# Substitutions in a minibinder against archease

The surface this binder covers on archease, a protein from Methanosarcinaceae, centres on a helix that mixes hydrophobic and acidic side chains, flanked by strands and loops. The 74-residue minibinder lays its second and third helices across it.

Target sequence: MSQNIDFKYLDHVADIRFIAYGKTLEEVFENAALATLSVIADISTIQPQTEFEIELKTVDLENLMVDFLSELLFLFDAEETVLGAVSVKEVGSKKENGEEIRFIKAVVSGEPMDSAKHNFKTEVKAVTYNGIRVEKTAGGFEAEVVLDL

Starting binder sequence: MDLSEEDREFIEAVVRLAEENLSDEELKEFVRILKPLVEETSLNLISEDTRRINAILRRIFFDSMAVLRRRRRR

Co-folded model of the target and the binder:
Amino acid sequence: MSQNIDFKYLDHVADIRFIAYGKTLEEVFENAALATLSVIADISTIQPQTEFEIELKTVDLENLMVDFLSELLFLFDAEETVLGAVSVKEVGSKKENGEEIRFIKAVVSGEPMDSAKHNFKTEVKAVTYNGIRVEKTAGGFEAEVVLDL
Amino acid sequence: MDLSEEDREFIEAVVRLAEENLSDEELKEFVRILKPLVEETSLNLISEDTRRINAILRRIFFDSMAVLRRRRRR
């Protein structure tokens, strides 16, 4: 009855979900950035040769998180830079044209991609809106993010 | 996602044309141009039309970056 059944299940990584914590919004955004970068590479090995200033604004904190983490993917994919350090200077609110907006100011640093030097872990395709939240908690703030791999 | 089949077909066509016709440097510039458009439409998500346009631009942006990643792995 039973036959030679011959197959092998392979590892498949479709999404990664993480929660970042912080006492301030700046810390939460910084830790979410570090989580994202750590999916891509071992950030402890990356030298801070080049800095990039990031200033972004949008309608709320969740969109701001998606845009901020997407900027990191842009630097990796389009500017071919492996980032290893993140310093979030400010996450705030301001009025523009009578509307409340949320903004972030950050500095990130890293070095040019070098496949002989860098041990890349997992490619990140996109930052998703799936389950996105940035919320105040009793101890500070937390953010939940799903990355599409 | 709330994108229609026609929206997805449009996105696929744009990305395919970019992949087939743009050099590495031209595709990077395409992605650089898309970024502020995504950001600007993110400032005005109050209408359904603006949300749809933002979603389309984001898909083109990420799919074009995927082309850059594939080219790097040759």
């Amino acid at each position: 009855m039973s036959q030679n059944i011959d197959f092998k299940y392979l590892d498949h990584v479709a999404d990664i979900r993480f929660i970042a914590y912080g006492k301030t919004l700046e810390e939460v955004f910084e830790n979410a950035a570090l989580a994202t970068l750590s999916v891509i590479a071992d950030i402890s090995t990356i030298q801070p040769q080049t800095e990039f200033e990031i200033e972004l604004k949008t309608v709320d904190l969740e969109n701001l998180m998606v845009d901020f983490l997407s900027e990191l993917l842009f630097l990796f994919d389009a500017e071919e830079t492996v980032l290893g350090a993140v310093s979030v200077k400010e996450v705030g609110s301001k009025k523009e044209n009578g509307e409340e907006i949320r903004f972030i100011k950050a500095v990130v640093s890293g070095e040019p991609m070098d496949s002989a030097k860098h041990n890349f872990k997992t490619e990140v395709k996109a930052v998703t809106y799936n389950g996105i939240r940035v919320e105040k908690t009793a101890g500070g703030f937390e953010a939940e993010v799903v990355l599409d791999l | 996602m709330d994108l229609s089949e026609e929206d997805r077909e449009f996105i696929e066509a744009v990305v395919r044309l970019a992949e087939e016709n743009l050099s590495d440097e031209e595709l990077k510039e395409f992605v650089r141009i898309l970024k502020p458009l995504v950001e600007e439409t993110s400032l005005n998500l109050i209408s359904e039309d603006t949300r749809r346009i933002n979603a389309i631009l984001r898909r083109i942006f990420f799919d074009s970056m995927a082309v850059l990643r594939r080219r790097r792995r040759r």

Every structure and outcome here is computed rather than measured, so effects on binding are plausible guesses. Each design is made from, and compared with, the incumbent, meaning the best design so far.

## Arg32Leu, Glu39Asp, Met65Glu

Q: Where does Arg32Leu/Glu39Asp/Met65Glu stand relative to the starting design?

A: Far behind in predicted binding, with no reliable pose. Originally, binder Met65 rests on target Leu73, Phe74 and Asp77, binder Arg32 pairs with target Glu79, and binder Glu39 touches target Leu56. A carboxylate at 65 probably suits that greasy, acidic patch poorly, though its effect is not isolated.

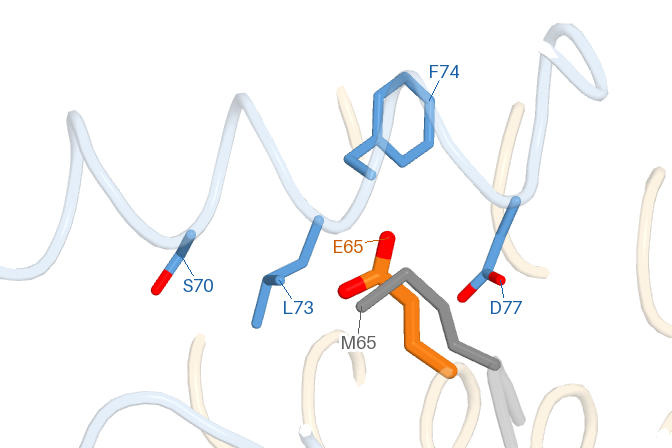
Binder Met65Glu near target Leu73, Phe74 and Asp77, with the old side chain gray, the new one orange and target residues blue. Here and below, any dashes link polar atoms that lie close in one sampled model; some don't hold up in repeat predictions, and the text doesn't count them.

## Lys35Tyr, Arg72Ile, Arg73Tyr

Q: Would Lys35Tyr/Arg72Ile/Arg73Tyr be preferred over the incumbent?

A: No, the incumbent is predicted to bind far better. Binder Lys35, Arg72 and Arg73 form salt bridges with target Glu71, Asp77 and Glu123, respectively. Neutral replacements cannot, which may explain why no convincing complex emerges.

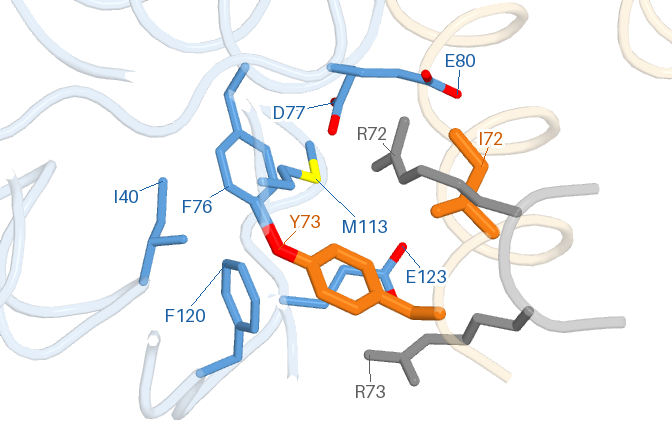
Binder Arg72Ile and Arg73Tyr near target Asp77, Met113 and Glu123.

## Lys28Tyr, Val31Leu, Arg32Asn

Q: Would Lys28Tyr/Val31Leu/Arg32Asn count as affinity maturation?

A: No, predicted affinity erodes sharply. Binder Tyr28 hydrogen-bonds to target Glu79, but the salt bridges to target Glu79 and Glu80 disappear, and binder positions 31 and 32 largely release target Phe74. The new contacts apparently cannot compensate.

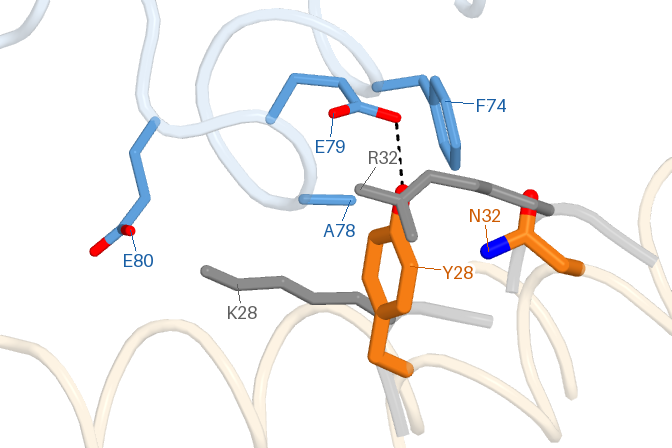
Binder Lys28Tyr and Arg32Asn near target Phe74, Glu79 and Glu80.

## Leu45His, Phe61Leu

Q: True or false: Leu45His/Phe61Leu would boost affinity.

A: False; modelled affinity falls steeply. His45 in the binder's loop settles against target Val59, but binder Leu61 loses the phenylalanine's contact with target Phe74. The binder's second helix also sheds contacts, so the aromatic pairing may help seat the binder.

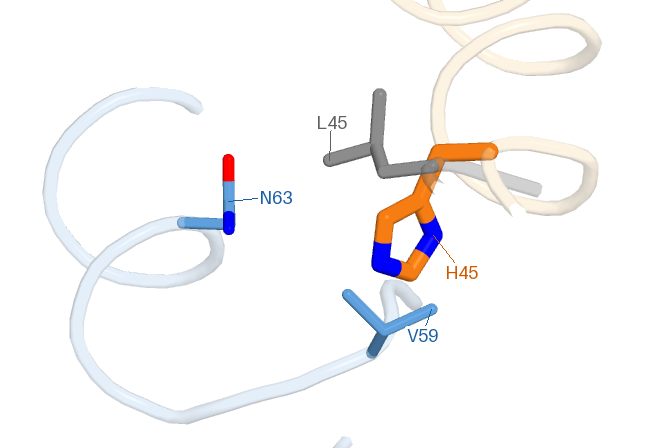
Binder Leu45His near target Val59 and Asn63.

## Arg58Gln, Arg69Trp, Arg72Leu

Q: Before I order Arg58Gln/Arg69Trp/Arg72Leu, does it hurt binding?

A: Yes, predicted binding suffers badly, and the pose is uncertain. In the incumbent, binder Arg58 pairs with target Asp67, while binder Arg69 and Arg72 converge on target Asp77. The substitutions probably leave those acids without partners.

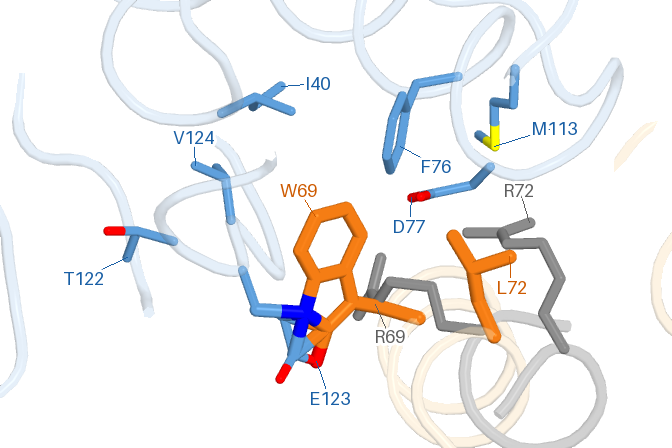
Binder Arg69Trp and Arg72Leu near target Asp77, Met113 and Val124.

## Asn44Ile, Arg58Asn

Q: Should Asn44Ile/Arg58Asn be avoided?

A: Yes, computed binding drops. Binder Asn58 only grazes target Tyr129, losing arginine's hydrogen bond there and its salt bridge to target Asp67. Binder position 44 has little contact before or after, making the shorter, neutral residue at 58 the likelier cause.

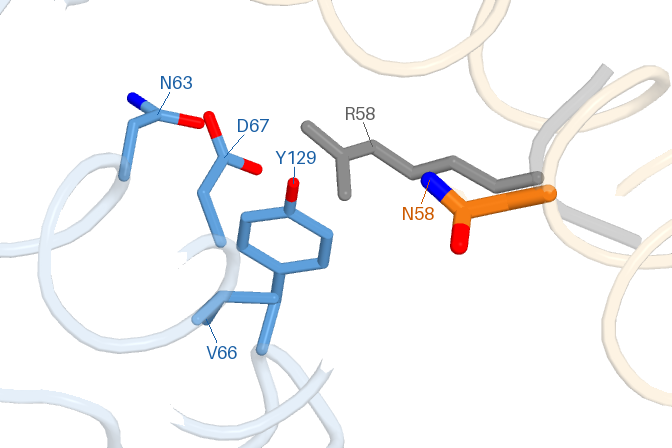
Binder Arg58Asn near target Asp67 and Tyr129.

## Leu43Gln, Arg69Trp, Arg72Val

Q: Where does Leu43Gln/Arg69Trp/Arg72Val stand against the incumbent?

A: Far behind in predicted binding, without a dependable pose. Binder Leu43 normally lies against target Lys57 and Thr58, and both arginines grip target Asp77 and hydrogen-bond to the target backbone. This design plausibly weakens both ends of the interface.

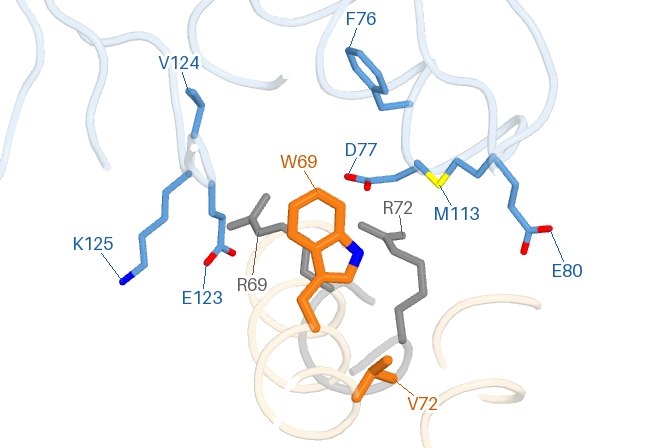
Binder Arg69Trp and Arg72Val near target Asp77, Met113 and Val124.

## Asn44Glu, Arg69Tyr

Q: Would Asn44Glu/Arg69Tyr be preferred for engaging the target?

A: No, the incumbent is expected to bind much better. Binder Tyr69 lies along target Glu123, Val124 and Lys125, but lacks arginine's bonds to target Asp77 and the Val124 backbone. Binder Glu44 makes no lasting contact. Ring packing seems a poor exchange for those polar interactions.

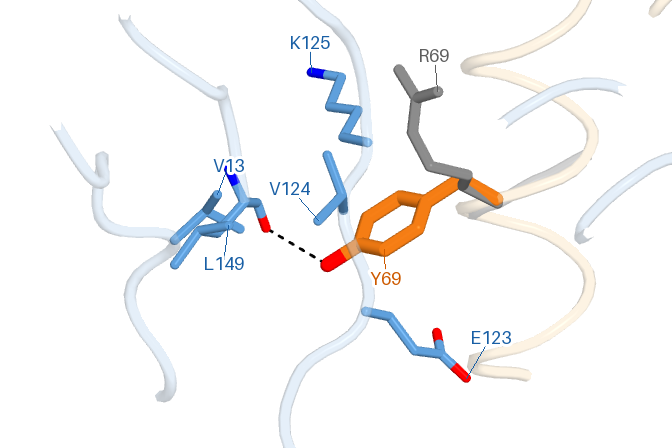
Binder Arg69Tyr near target Glu123, Val124 and Lys125, with the old binder laid onto the new pose.

## Phe61Ile, Arg69Pro

Q: Would Phe61Ile/Arg69Pro mature affinity?

A: No, computed affinity erodes severely, and placement is unreliable. The binder gives up the ring that meets target Phe74 and a charge that meets target Asp77. Proline, lacking a backbone NH, may also distort the third helix.

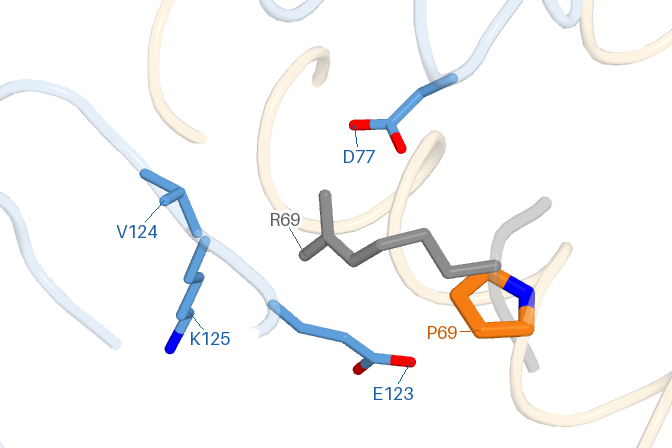
Binder Arg69Pro, laid onto the earlier pose, near target Asp77 and Val124.

## Leu43Pro, Leu45Phe, Arg72Ala

Q: True or false: Leu43Pro/Leu45Phe/Arg72Ala would raise affinity.

A: False; predicted affinity goes far down. Binder position 43 trades target Lys57 and Thr58 for Val59, binder Phe45 finds no stable partner, and binder Ala72 loses target Asp77 and Met113. The unchanged binder Arg58 also loses its salt bridge, suggesting a wider shift.

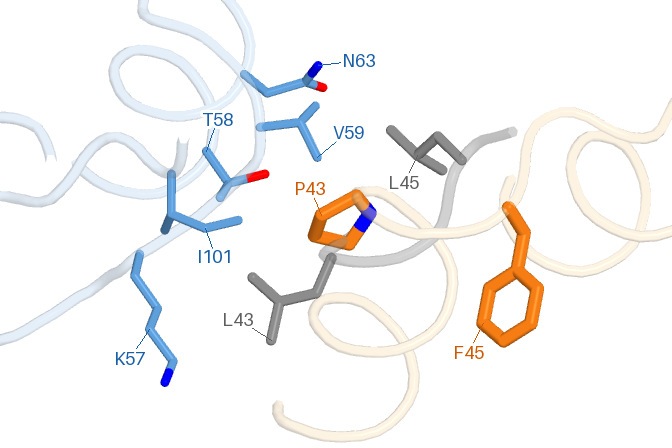
Binder Leu43Pro and Leu45Phe near target Lys57, Thr58 and Val59.

## Leu43Phe, Arg58Val

Q: Before Leu43Phe/Arg58Val goes on the order sheet, does it hurt binding?

A: Yes, modelled binding suffers. Binder Phe43 keeps leucine's contacts and adds target Ile101, but binder Val58 holds neither target Asp67 nor Tyr129. That loss probably outweighs any benefit from the extra packing.

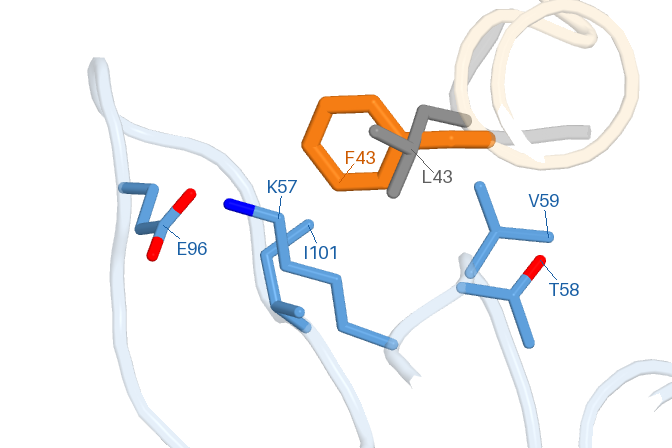
Binder Leu43Phe near target Lys57, Thr58 and Ile101.

## Glu39Gln, Ser42His, Ile60Met

Q: Should Glu39Gln/Ser42His/Ile60Met be avoided?

A: No, it boosts predicted binding and becomes the incumbent, carrying all three substitutions forward. Binder Glu39 sits near the like-charged target Glu71, whereas neutral Gln39 hydrogen-bonds to it. Binder Ser42 offers only a backbone hydrogen bond to target Thr58, while the larger His42 packs against and hydrogen-bonds to target Asn63, Asp67 and Tyr129. Binder position 60 stays off the interface. Relieved repulsion and new polar contacts both plausibly help, but their shares cannot be separated.

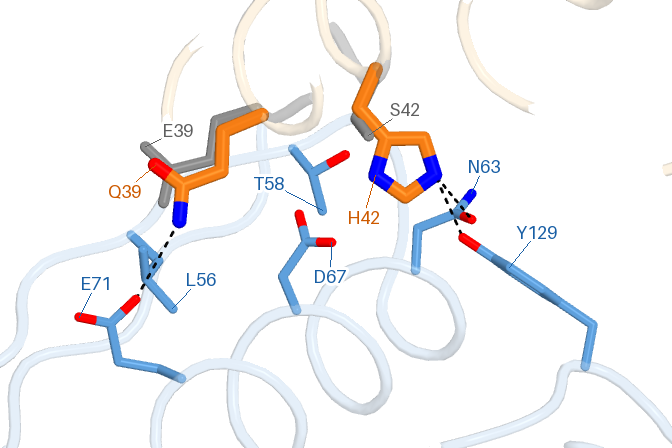
Binder Ser42His and Glu39Gln near target Asn63, Asp67, Glu71 and Tyr129.

## Arg16Glu, Pro36Glu

Q: Where does Arg16Glu/Pro36Glu stand relative to the incumbent?

A: Ahead in predicted binding, so both substitutions join the incumbent. Neither position steadily touches the target, before or after. Elsewhere, binder Gln39 gains packing against target Leu56, while binder Arg32 loses its salt bridge to target Glu79. The contacts do not explain the gain, though replacing proline might steady the second helix.

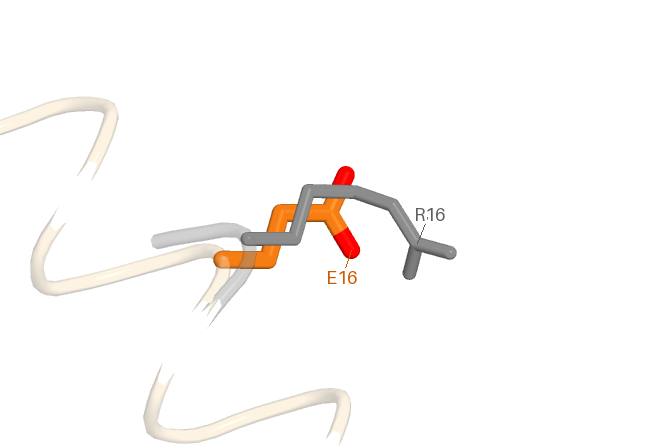
Binder Arg16Glu, with no target residue close enough to draw.

## Lys28Tyr, Leu68Arg, Arg69Asp

Q: Would Lys28Tyr/Leu68Arg/Arg69Asp be preferred over the incumbent?

A: No, the incumbent's computed binding is far better, and this design has no trustworthy pose. Binder Lys28 and Leu68 ordinarily meet target Glu80 and Ala78, and binder Arg69 now bridges target Asp77 and Glu123. Aspartate between those acids would probably be repelled.

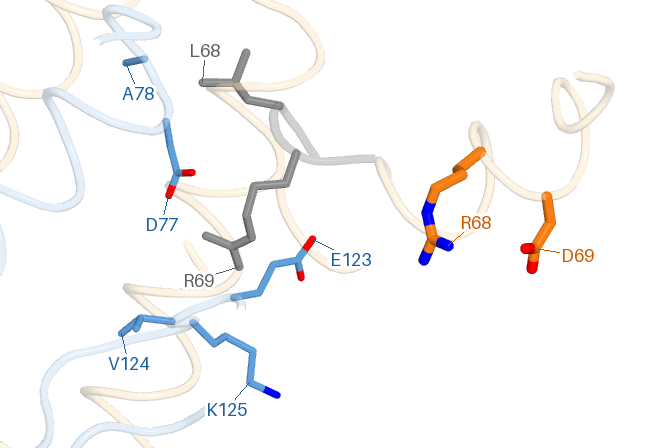
Binder Arg69Asp and Leu68Arg, laid onto the earlier pose, near target Asp77, Ala78 and Glu123.

## Gln39Ile, Arg58Gln

Q: Is Gln39Ile/Arg58Gln an affinity-maturing change?

A: No, it erodes predicted affinity. Binder Ile39 cannot hydrogen-bond to target Glu71 and only brushes its surroundings. Binder Gln58 retains the hydrogen bond to target Tyr129 but loses the salt bridge to target Asp67. Either loss could matter.

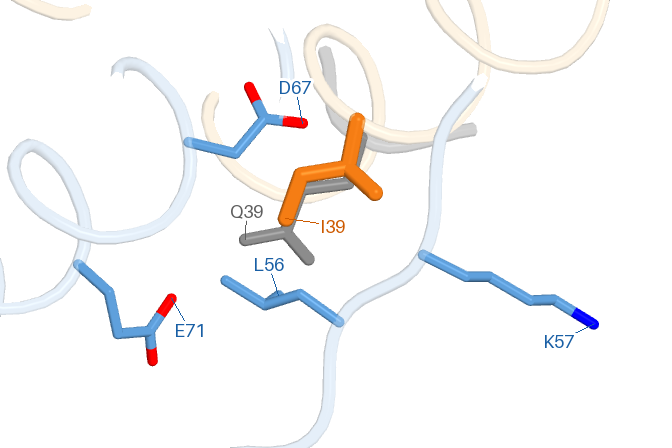
Binder Gln39Ile near target Leu56 and Glu71.

## His42Asp, Arg69Leu

Q: True or false: His42Asp/Arg69Leu would boost affinity.

A: False; expected affinity plunges, leaving the pose unresolved. Binder Asp42 would put negative charge where histidine bonds to target Asp67, and binder Leu69 cannot pair with target Asp77 or Glu123. Both look mismatched to this acidic surface.

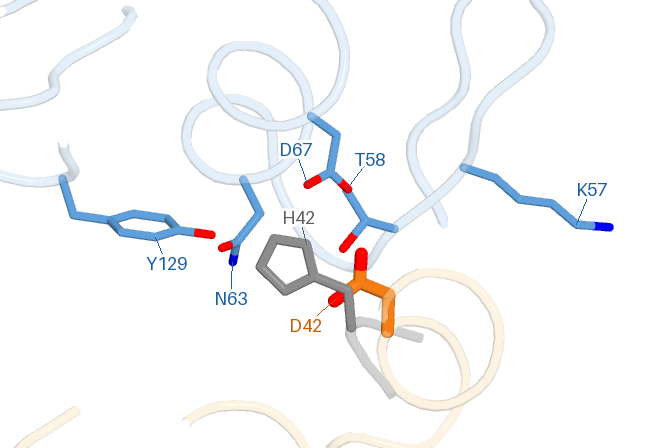
Binder His42Asp near target Asn63, Asp67 and Tyr129.

## Lys28His, Leu68His, Arg69Gln

Q: Before I order Lys28His/Leu68His/Arg69Gln, does it hurt binding?

A: Yes, predicted binding suffers greatly, with no clear docking arrangement. Mostly neutral histidine and neutral glutamine probably cannot replace the salt bridges from binder Lys28 and Arg69 to target Glu80, Asp77 and Glu123. Binder Leu68's nonpolar contact with target Ala78 may also be missed.

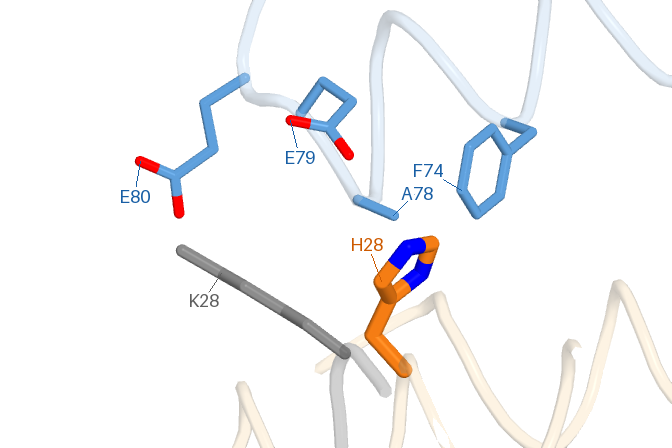
Binder Lys28His, laid onto the earlier pose, near target Glu79 and Glu80.

## Arg32Trp, Leu43Tyr, Arg72Met

Q: Should Arg32Trp/Leu43Tyr/Arg72Met be avoided?

A: Yes, modelled binding drops heavily. Binder Trp32 still touches target Phe74, and binder Tyr43 reaches target Ile101 and Glu96. However, binder Met72 leaves target Asp77 and Met113 for Glu80, and binder Lys28 and Arg73 lose their salt bridges. Lost charge pairing seems to dominate.

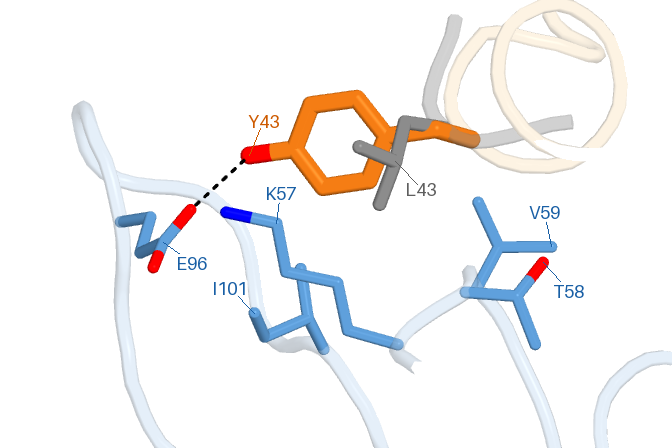
Binder Leu43Tyr near target Lys57, Glu96 and Ile101.

## Arg32Lys, Leu68Phe

Q: Where does Arg32Lys/Leu68Phe stand against the incumbent?

A: Far behind in predicted binding, with no credible pose. Binder Arg32 leans on target Phe74, and binder Leu68 on target Ala78. Charge is preserved, so shape may be responsible: lysine could pack less well, or phenylalanine could crowd the target helix. The contacts cannot settle which.

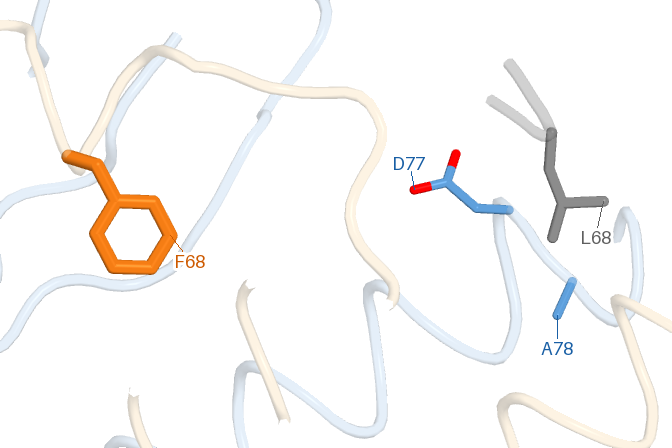
Binder Leu68Phe, laid onto the earlier pose, near target Asp77 and Ala78.

## What this target wants from a binder

The best design carries Arg16Glu, Pro36Glu, Glu39Gln, Ser42His and Ile60Met. It is predicted to bind far better than the start, with a confidently modelled interface.

Final binder sequence: MDLSEEDREFIEAVVELAEENLSDEELKEFVRILKELVQETHLNLISEDTRRINAILRRMFFDSMAVLRRRRRR

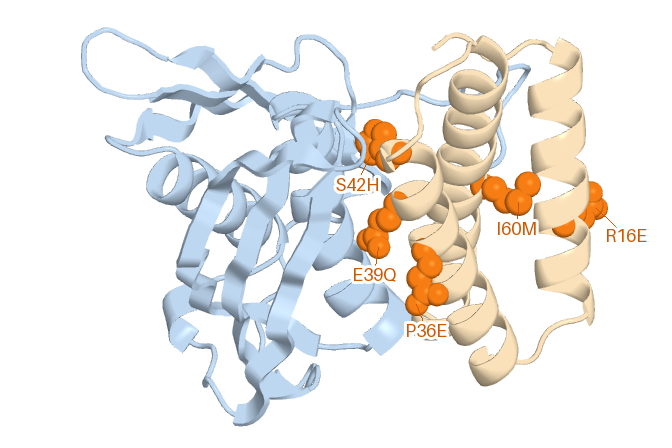
The final complex, with the target pale blue, the binder pale orange and side chains that differ from the start as orange spheres.

The predictions favor a hydrophobic centre ringed by positive charge. Binder Val31, Phe61 and Met65 cover target Phe74, with binder Phe62 and Leu68 extending the packing. Around them, binder Lys28, Lys35, Arg58 and Arg73 pair with target Glu80, Glu71, Asp67 and Glu123, respectively, and binder Arg69 and Arg72 share target Asp77. Every design replacing binder Arg58, Arg69 or Arg72 fares worse, although always alongside other substitutions.

At binder positions 39 and 42, the predictions favor the hydrogen-bonding side chains of glutamine and histidine. They also favor the glutamates at 16 and 36 as a pair, for unclear reasons. They argue against placing acids opposite the target's acids, thinning the packing around target Phe74, or trading salt bridges for hydrophobic bulk.